Biochemist: The target is a DUF4864 domain-containing protein from Cyanophyceae: MLISDSDRATIRSVVEQQLQAFQKDDAAGAFAFASPGIQQQFRTAENFMHMVKIAYEAVYRPRSVLFENLATVEGIPAQPVLLLDSEGIPIRAIYLMEKQFDNSWRINGCYLVSLTA

The starting minibinder is: SEEERIEALWREAAERMSPEELREAIFVGMQEFIELYDEAETEEEKRMYRNLVKFLARLLQEVAMAQ

A model of the two together, with the target as the first chain:
């Protein structure tokens, strides 16, 4: 999988904008960055936001955000981001990215990996 | 634990479902656990339902990657 410098910048911007949308409680804005598959799965921005608040609290309200180098997971572009949750506990969010037919990028998944084993 | 038993049942059931069936089941189950989370009266119950929502989110991701 070859990823251009422009793609790297676009991917980072997409993840940053979704994180900002969560900060503003902008459910529609955050949902717009999700892939069509995720959008179909959750049906509404409200359903999506409710899930994120419960299952992805560190993404919803991070105390700190540090972007790491773009990588791949099984050929899929993956953007790791190091977060601190509301209690200051570090967690790595791995965003799985999906390129759209118009060459834009959307988020097609997010793994949370604990750093305190 | 009850949490671990529920997760095991989901994984066993997932092996017998098509991807479309599993996505629908996950949506329904997730909505149910979210409602139980909202209604839970103890932190222990809230933690269990939160973990089950997290589990279903992970399972959904696995289905998406298998496509």
């Amino acid at each position: 999988m070859l990823i251009s410098d422009s793609d790297r910048a676009t991917i980072r911007s997409v993840v940053e904008q979704q994180l900002q949308a969560f900060q503003k409680d902008d459910a529609a804005g955050a949902f717009a960055f999700a892939s069509p598959g995720i959008q179909q799965q959750f049906r509404t921005a409200e359903n999506f936001m409710h899930m994120v608040k419960i299952a992805y609290e560190a993404v919803y309200r991070p105390r700190s955000v540090l972007f790491e180098n773009l990588a791949t997971v099984e050929g899929i572009p993956a953007q790791p981001v190091l977060l601190l949750d509301s209690e200051g506990i570090p967690i790595r969010a791995i965003y799985l990215m999906e390129k759209q037919f118009d060459n834009s990028w959307r988020i097609n998944g997010c793994y949370l990996v604990s750093l305190t084993a | 634990s009850e949490e671990e038993r529920i997760e095991a049942l989901w994984r066993e059931a997932a092996e017998r479902m098509s991807p479309e069936e599993l996505r629908e089941a996950i949506f329904v189950g997730m909505q149910e656990f979210i409602e139980l989370y909202d209604e839970a009266e103890t932190e222990e119950e809230k933690r269990m339902y939160r973990n089950l929502v997290k589990f279903l989110a992970r399972l959904l991701q696995e289905v998406a990657m298998a496509q």

Structural biologist: Every structure and binding outcome here is computed rather than measured.

Biochemist: The first step is E24R. Binder Glu24, on helix 2, forms a salt bridge with target Arg43. What happens?

Structural biologist: By the model, the variant is less likely to bind. Arg24 finds no steady partner, and binder Arg23, Phe27 and Met30 each lose a contact. Facing one positive charge with another probably unsettles this region.

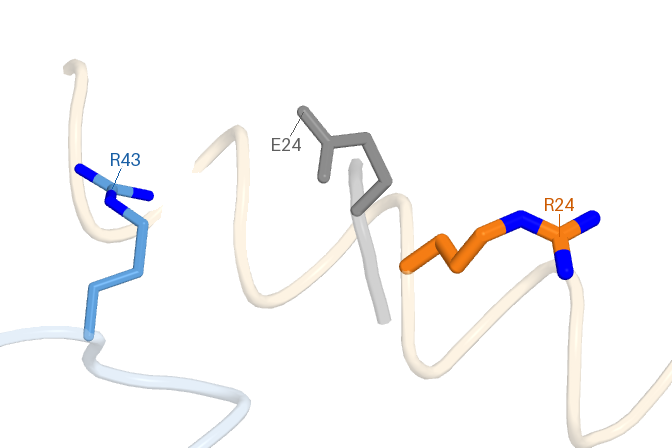
E24R beside target Arg43, with the old side chain gray, the new one orange and target residues blue. The close-ups each come from a single predicted structure, whose polar contacts are dashed; the discussion ignores those that don't recur across predictions.

Biochemist: Binder Phe27 rests against target Phe42 and Arg43. What about F27I?

Structural biologist: Predicted binding becomes less likely. Ile27 meets target Gln41 instead, while binder Arg23 and Leu60 lose their contacts. A shorter, branched side chain may not cover the same surface as the ring.

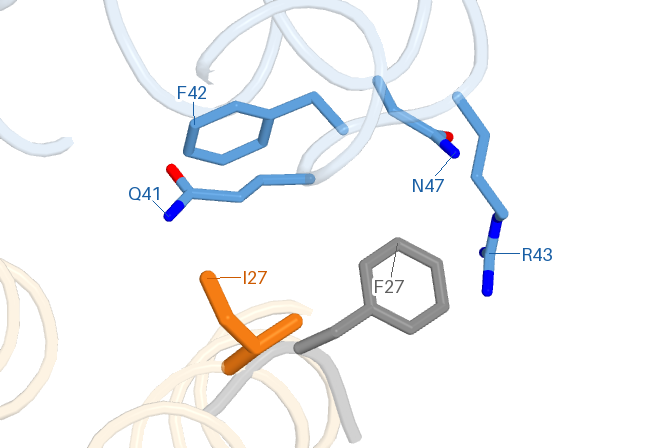
F27I with target Gln41, Phe42, Arg43 and Asn47.

Biochemist: And M30Q, where the binder's methionine lies against target Phe42 and Met51?

Structural biologist: That design is far less likely to bind, by the model, and has no reliable placement on the target. Glutamine is similar in length, but its polar amide probably suits those greasy neighbours poorly.

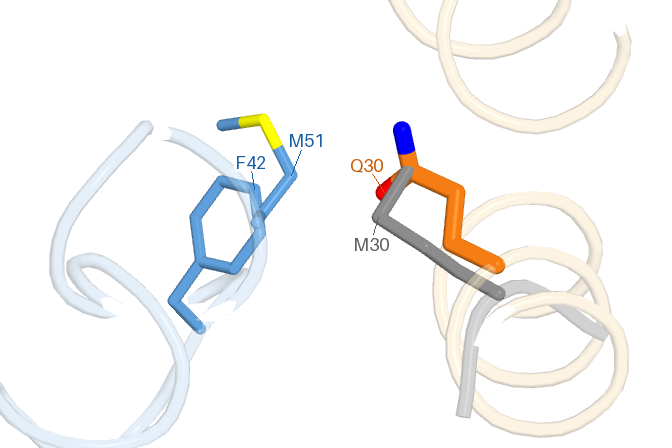
M30Q with target Phe42 and Met51.

Biochemist: On helix 3, binder Arg58 just grazes target Leu112. How does R58D fare?

Structural biologist: The modelled likelihood of binding is about the same, so the starting design remains the incumbent. Asp58 only brushes target Tyr56, suggesting a position too peripheral for its charge to matter much.

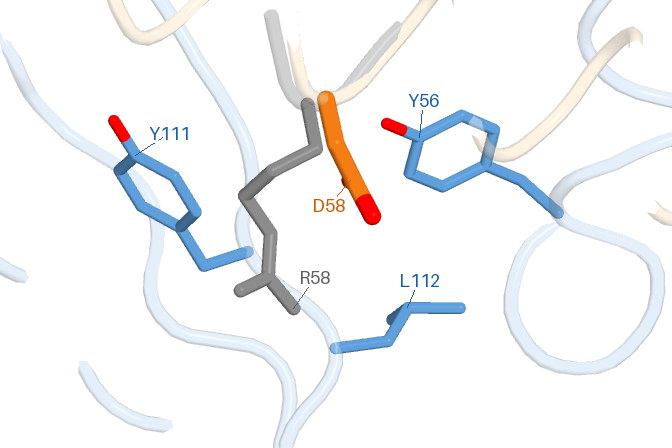
R58D with target Tyr56, Tyr111 and Leu112.

Biochemist: I34G removes a helix 2 side chain that contacts target His50, Met51 and Ile54. What follows?

Structural biologist: The model makes it far more likely to bind, and it becomes the incumbent. Gly34 only skims target His50 and Ile54. Glycine usually destabilizes helices, and the contacts don't explain the gain; perhaps isoleucine crowds the target here.

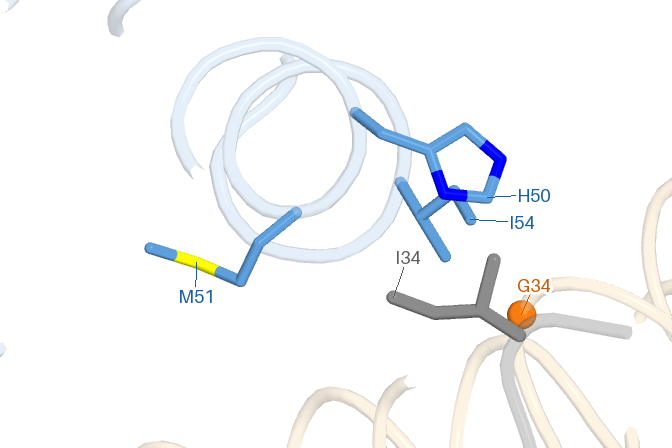
I34G with target His50, Met51 and Ile54.

Biochemist: With Gly34 in place, what does V53M do? Binder Val53, on helix 3, touches target Ile54.

Structural biologist: It is predicted to be about as likely to bind, so valine stays. Met53 reaches target Met51 as well as Ile54, but the extra contact brings no evident benefit.

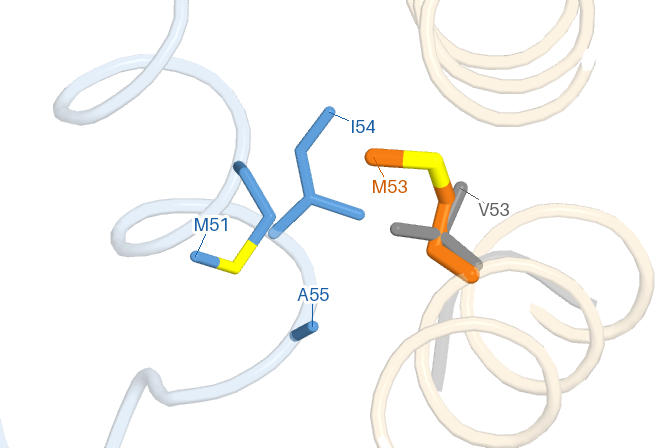
V53M with target Met51, Ile54 and Ala55.

Biochemist: Next door, binder Lys54 sits against target Ala55. What about K54F?

Structural biologist: Binding is more likely, by the model, and this mutation joins I34G in the incumbent. Phe54 contacts target Ala55, Tyr56 and Leu112, plausibly filling a hydrophobic patch. Elsewhere, binder Val53 gains target Ala55 and binder Met65 gains target Ile76, though binder Phe27 leaves target Phe42.

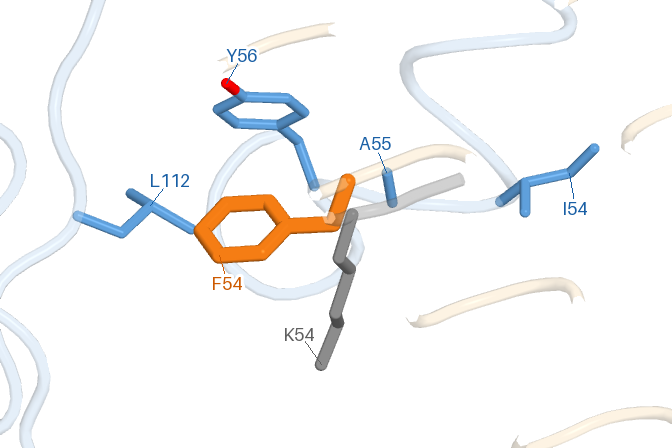
K54F with target Ile54, Ala55, Tyr56 and Leu112.

Biochemist: What if that ring, spanning target Ala55, Tyr56 and Leu112, gives way to valine in F54V?

Structural biologist: The computed chance of binding falls far below the incumbent's. Of those partners, Val54 keeps only Ala55, and among other shifts binder Gln61 loses its hydrogen bond to the target backbone. Valine seems too short for the patch.

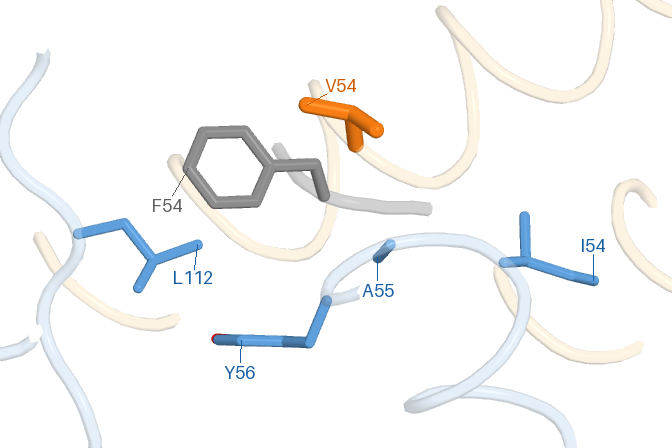
F54V with target Ile54, Ala55, Tyr56 and Leu112.

Biochemist: Binder Ile26, on helix 2, makes only glancing contact with target Gln41. And I26L?

Structural biologist: It comes out less likely to bind in the model. Leu26 has no lasting target contact. Binder Phe27 picks up target Phe42 and Asn47, but binder Met30 loses target Met51, so the altered branching may shift the neighbouring packing.

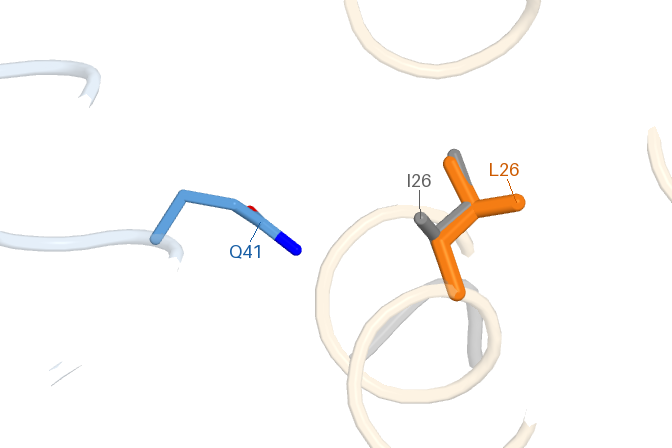
I26L with target Gln41.

Biochemist: How about F54L, again replacing the binder's ring against target Ala55, Tyr56 and Leu112?

Structural biologist: The prediction is that binding is far less likely. Leu54 holds target Ala55 and Tyr56 but misses Leu112. Hydrophobicity alone appears insufficient; the ring's reach and flat shape probably matter.

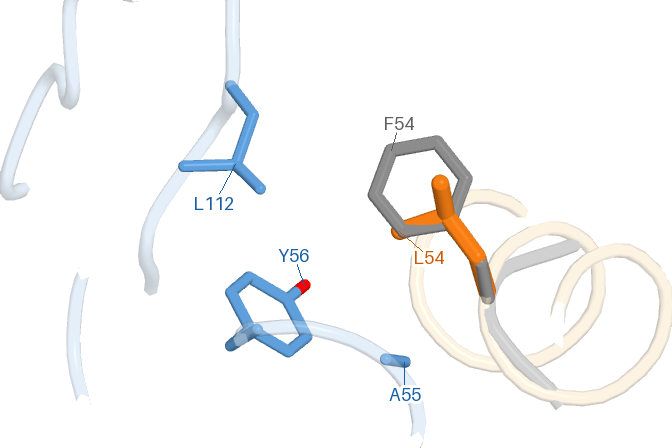
F54L with target Ala55, Tyr56 and Leu112.

Biochemist: Binder Gln61, on helix 3, lies along a target strand, touching Gly109 and Tyr111 and hydrogen-bonding to the Cys110 backbone. What does Q61V do?

Structural biologist: It leaves the design far less likely to bind, by the model. Val61 merely brushes target Leu96 and Cys110, though binder Met65 gains target Glu74 and Leu96. Valine's side chain cannot make the hydrogen bond, which probably accounts for part of the loss.

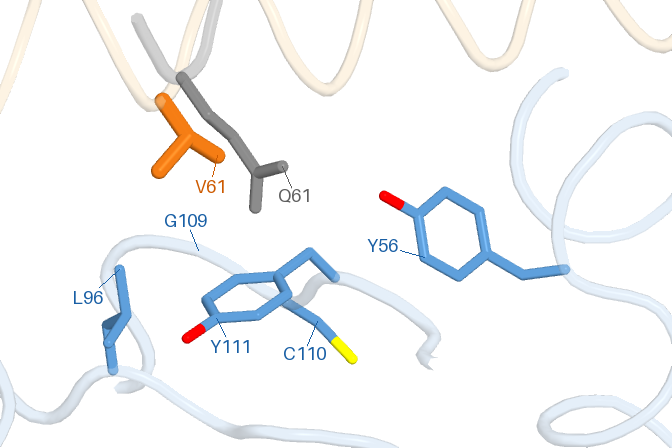
Q61V with target Tyr56, Leu96, Gly109, Cys110 and Tyr111.

Biochemist: In the incumbent, Val53 nestles against target Ile54 and Ala55. What comes of V53R?

Structural biologist: Modelled binding is far less likely, and no trustworthy arrangement of the complex emerges. A long, charged side chain is presumably hard to accommodate against these nonpolar residues.

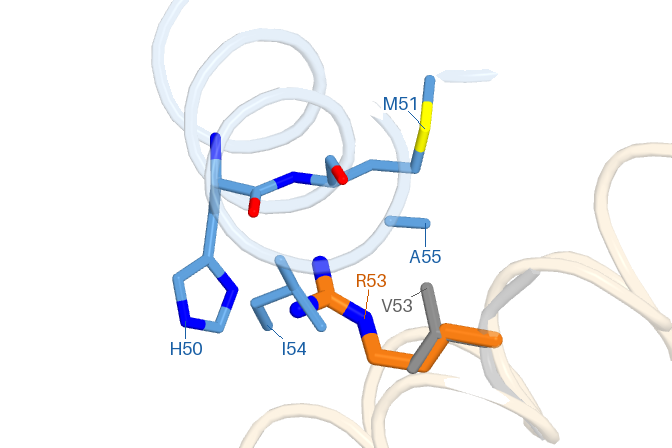
V53R laid onto the earlier design's pose, with target His50, Met51, Ile54 and Ala55.

Biochemist: Binder Tyr37 also leans on target Ile54, from helix 2. What about Y37N?

Structural biologist: The model rates this variant far less likely to bind and cannot place it with confidence. Small, polar asparagine probably fails to cover target Ile54 as the aromatic ring does.

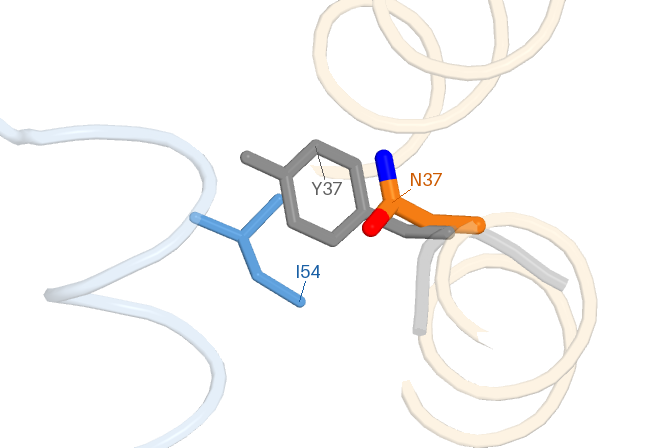
Y37N laid onto the earlier design's pose, with target Ile54.

Biochemist: On the same helix, binder Gln31 lightly touches target Asn47. How does Q31V turn out?

Structural biologist: Far less likely to bind, according to the model, with no dependable pose. So faint a contact doesn't explain that, although valine's lack of polarity or its weaker preference for helices could contribute.

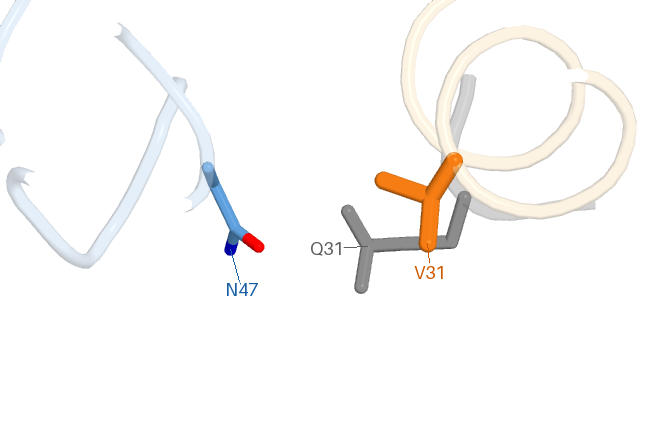
Q31V with target Asn47.

Biochemist: V53I adds one carbon to the binder's valine against target Ile54 and Ala55. What does that step give?

Structural biologist: A design predicted to be far less likely to bind. Ile53 keeps both partners, yet binder Gln61 loses its hydrogen bond to target Cys110. Stiff, branched bulk may displace helix 3 where flexible methionine can adapt, though the methionine comparison predates K54F.

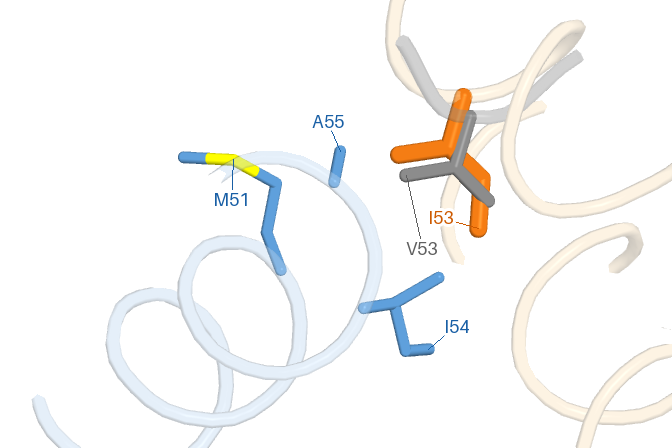
V53I with target Met51, Ile54 and Ala55.

Biochemist: And V53T, swapping a methyl for a hydroxyl beside the same target residues?

Structural biologist: Binding becomes less likely in the model. Thr53 still touches target Ile54 and Ala55, so the cost may lie in burying a polar group against a nonpolar surface.

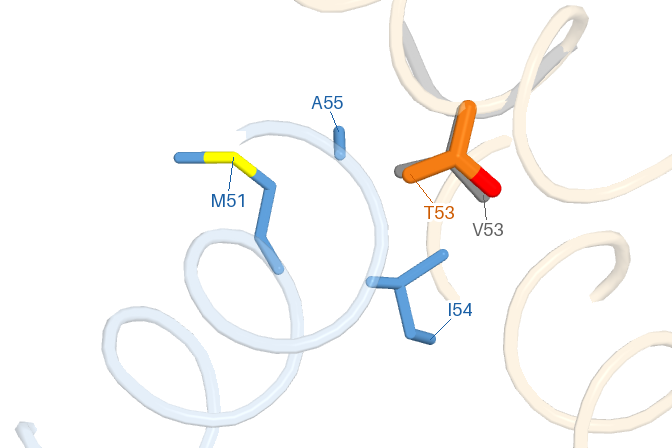
V53T with target Met51, Ile54 and Ala55.

Biochemist: The incumbent's Phe27 lies against target Arg43. What happens with F27V?

Structural biologist: By the model, it is far less likely to bind, and its position on the target is uncertain. As with isoleucine, a smaller, branched side chain seems a poor substitute for the ring.

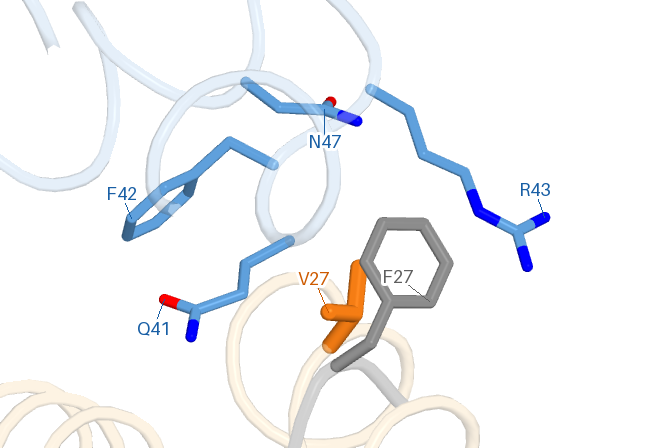
F27V with target Gln41, Phe42, Arg43 and Asn47.

Biochemist: Which design is best overall?

Structural biologist: I34G/K54F, which has a confidently predicted interface and is far more likely to bind than the start, by the model: SEEERIEALWREAAERMSPEELREAIFVGMQEFGELYDEAETEEEKRMYRNLVFFLARLLQEVAMAQ

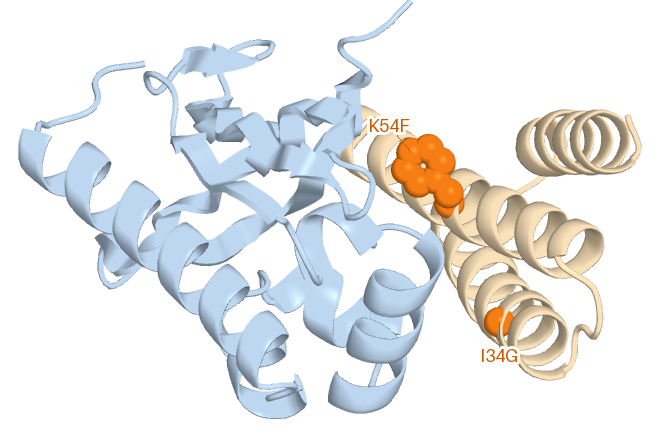
The whole final complex, with the target pale blue, the binder pale orange and the I34G/K54F changes as orange spheres.

Biochemist: So what does this target want from a binder?

Structural biologist: The predictions favor two helices covering its nonpolar surface, with a few polar anchors. On helix 2, they favor acidic Glu24 and aromatic Phe27 at target Arg43, hydrophobic Met30 at target Phe42 and Met51, and aromatic Tyr37 at target Ile54. Tiny glycine is preferred to isoleucine at binder position 34. Binder Arg23 and Asp38 hydrogen-bond to target Gln41 and His50 respectively, though no mutation tests them.

On helix 3, the predictions favor compact, nonpolar Val53 against target Ile54 and Ala55, an aromatic ring at binder position 54 reaching target Tyr56 and Leu112, and Gln61 bonding to the backbone of target Cys110. In the binder, they argue against positive charge at 24, polar replacements at 30 and 53, isoleucine at 53, and smaller substitutes for the rings at 27, 37 and 54. They also favor keeping the binder's Ile26 and Gln31, however lightly these touch the target.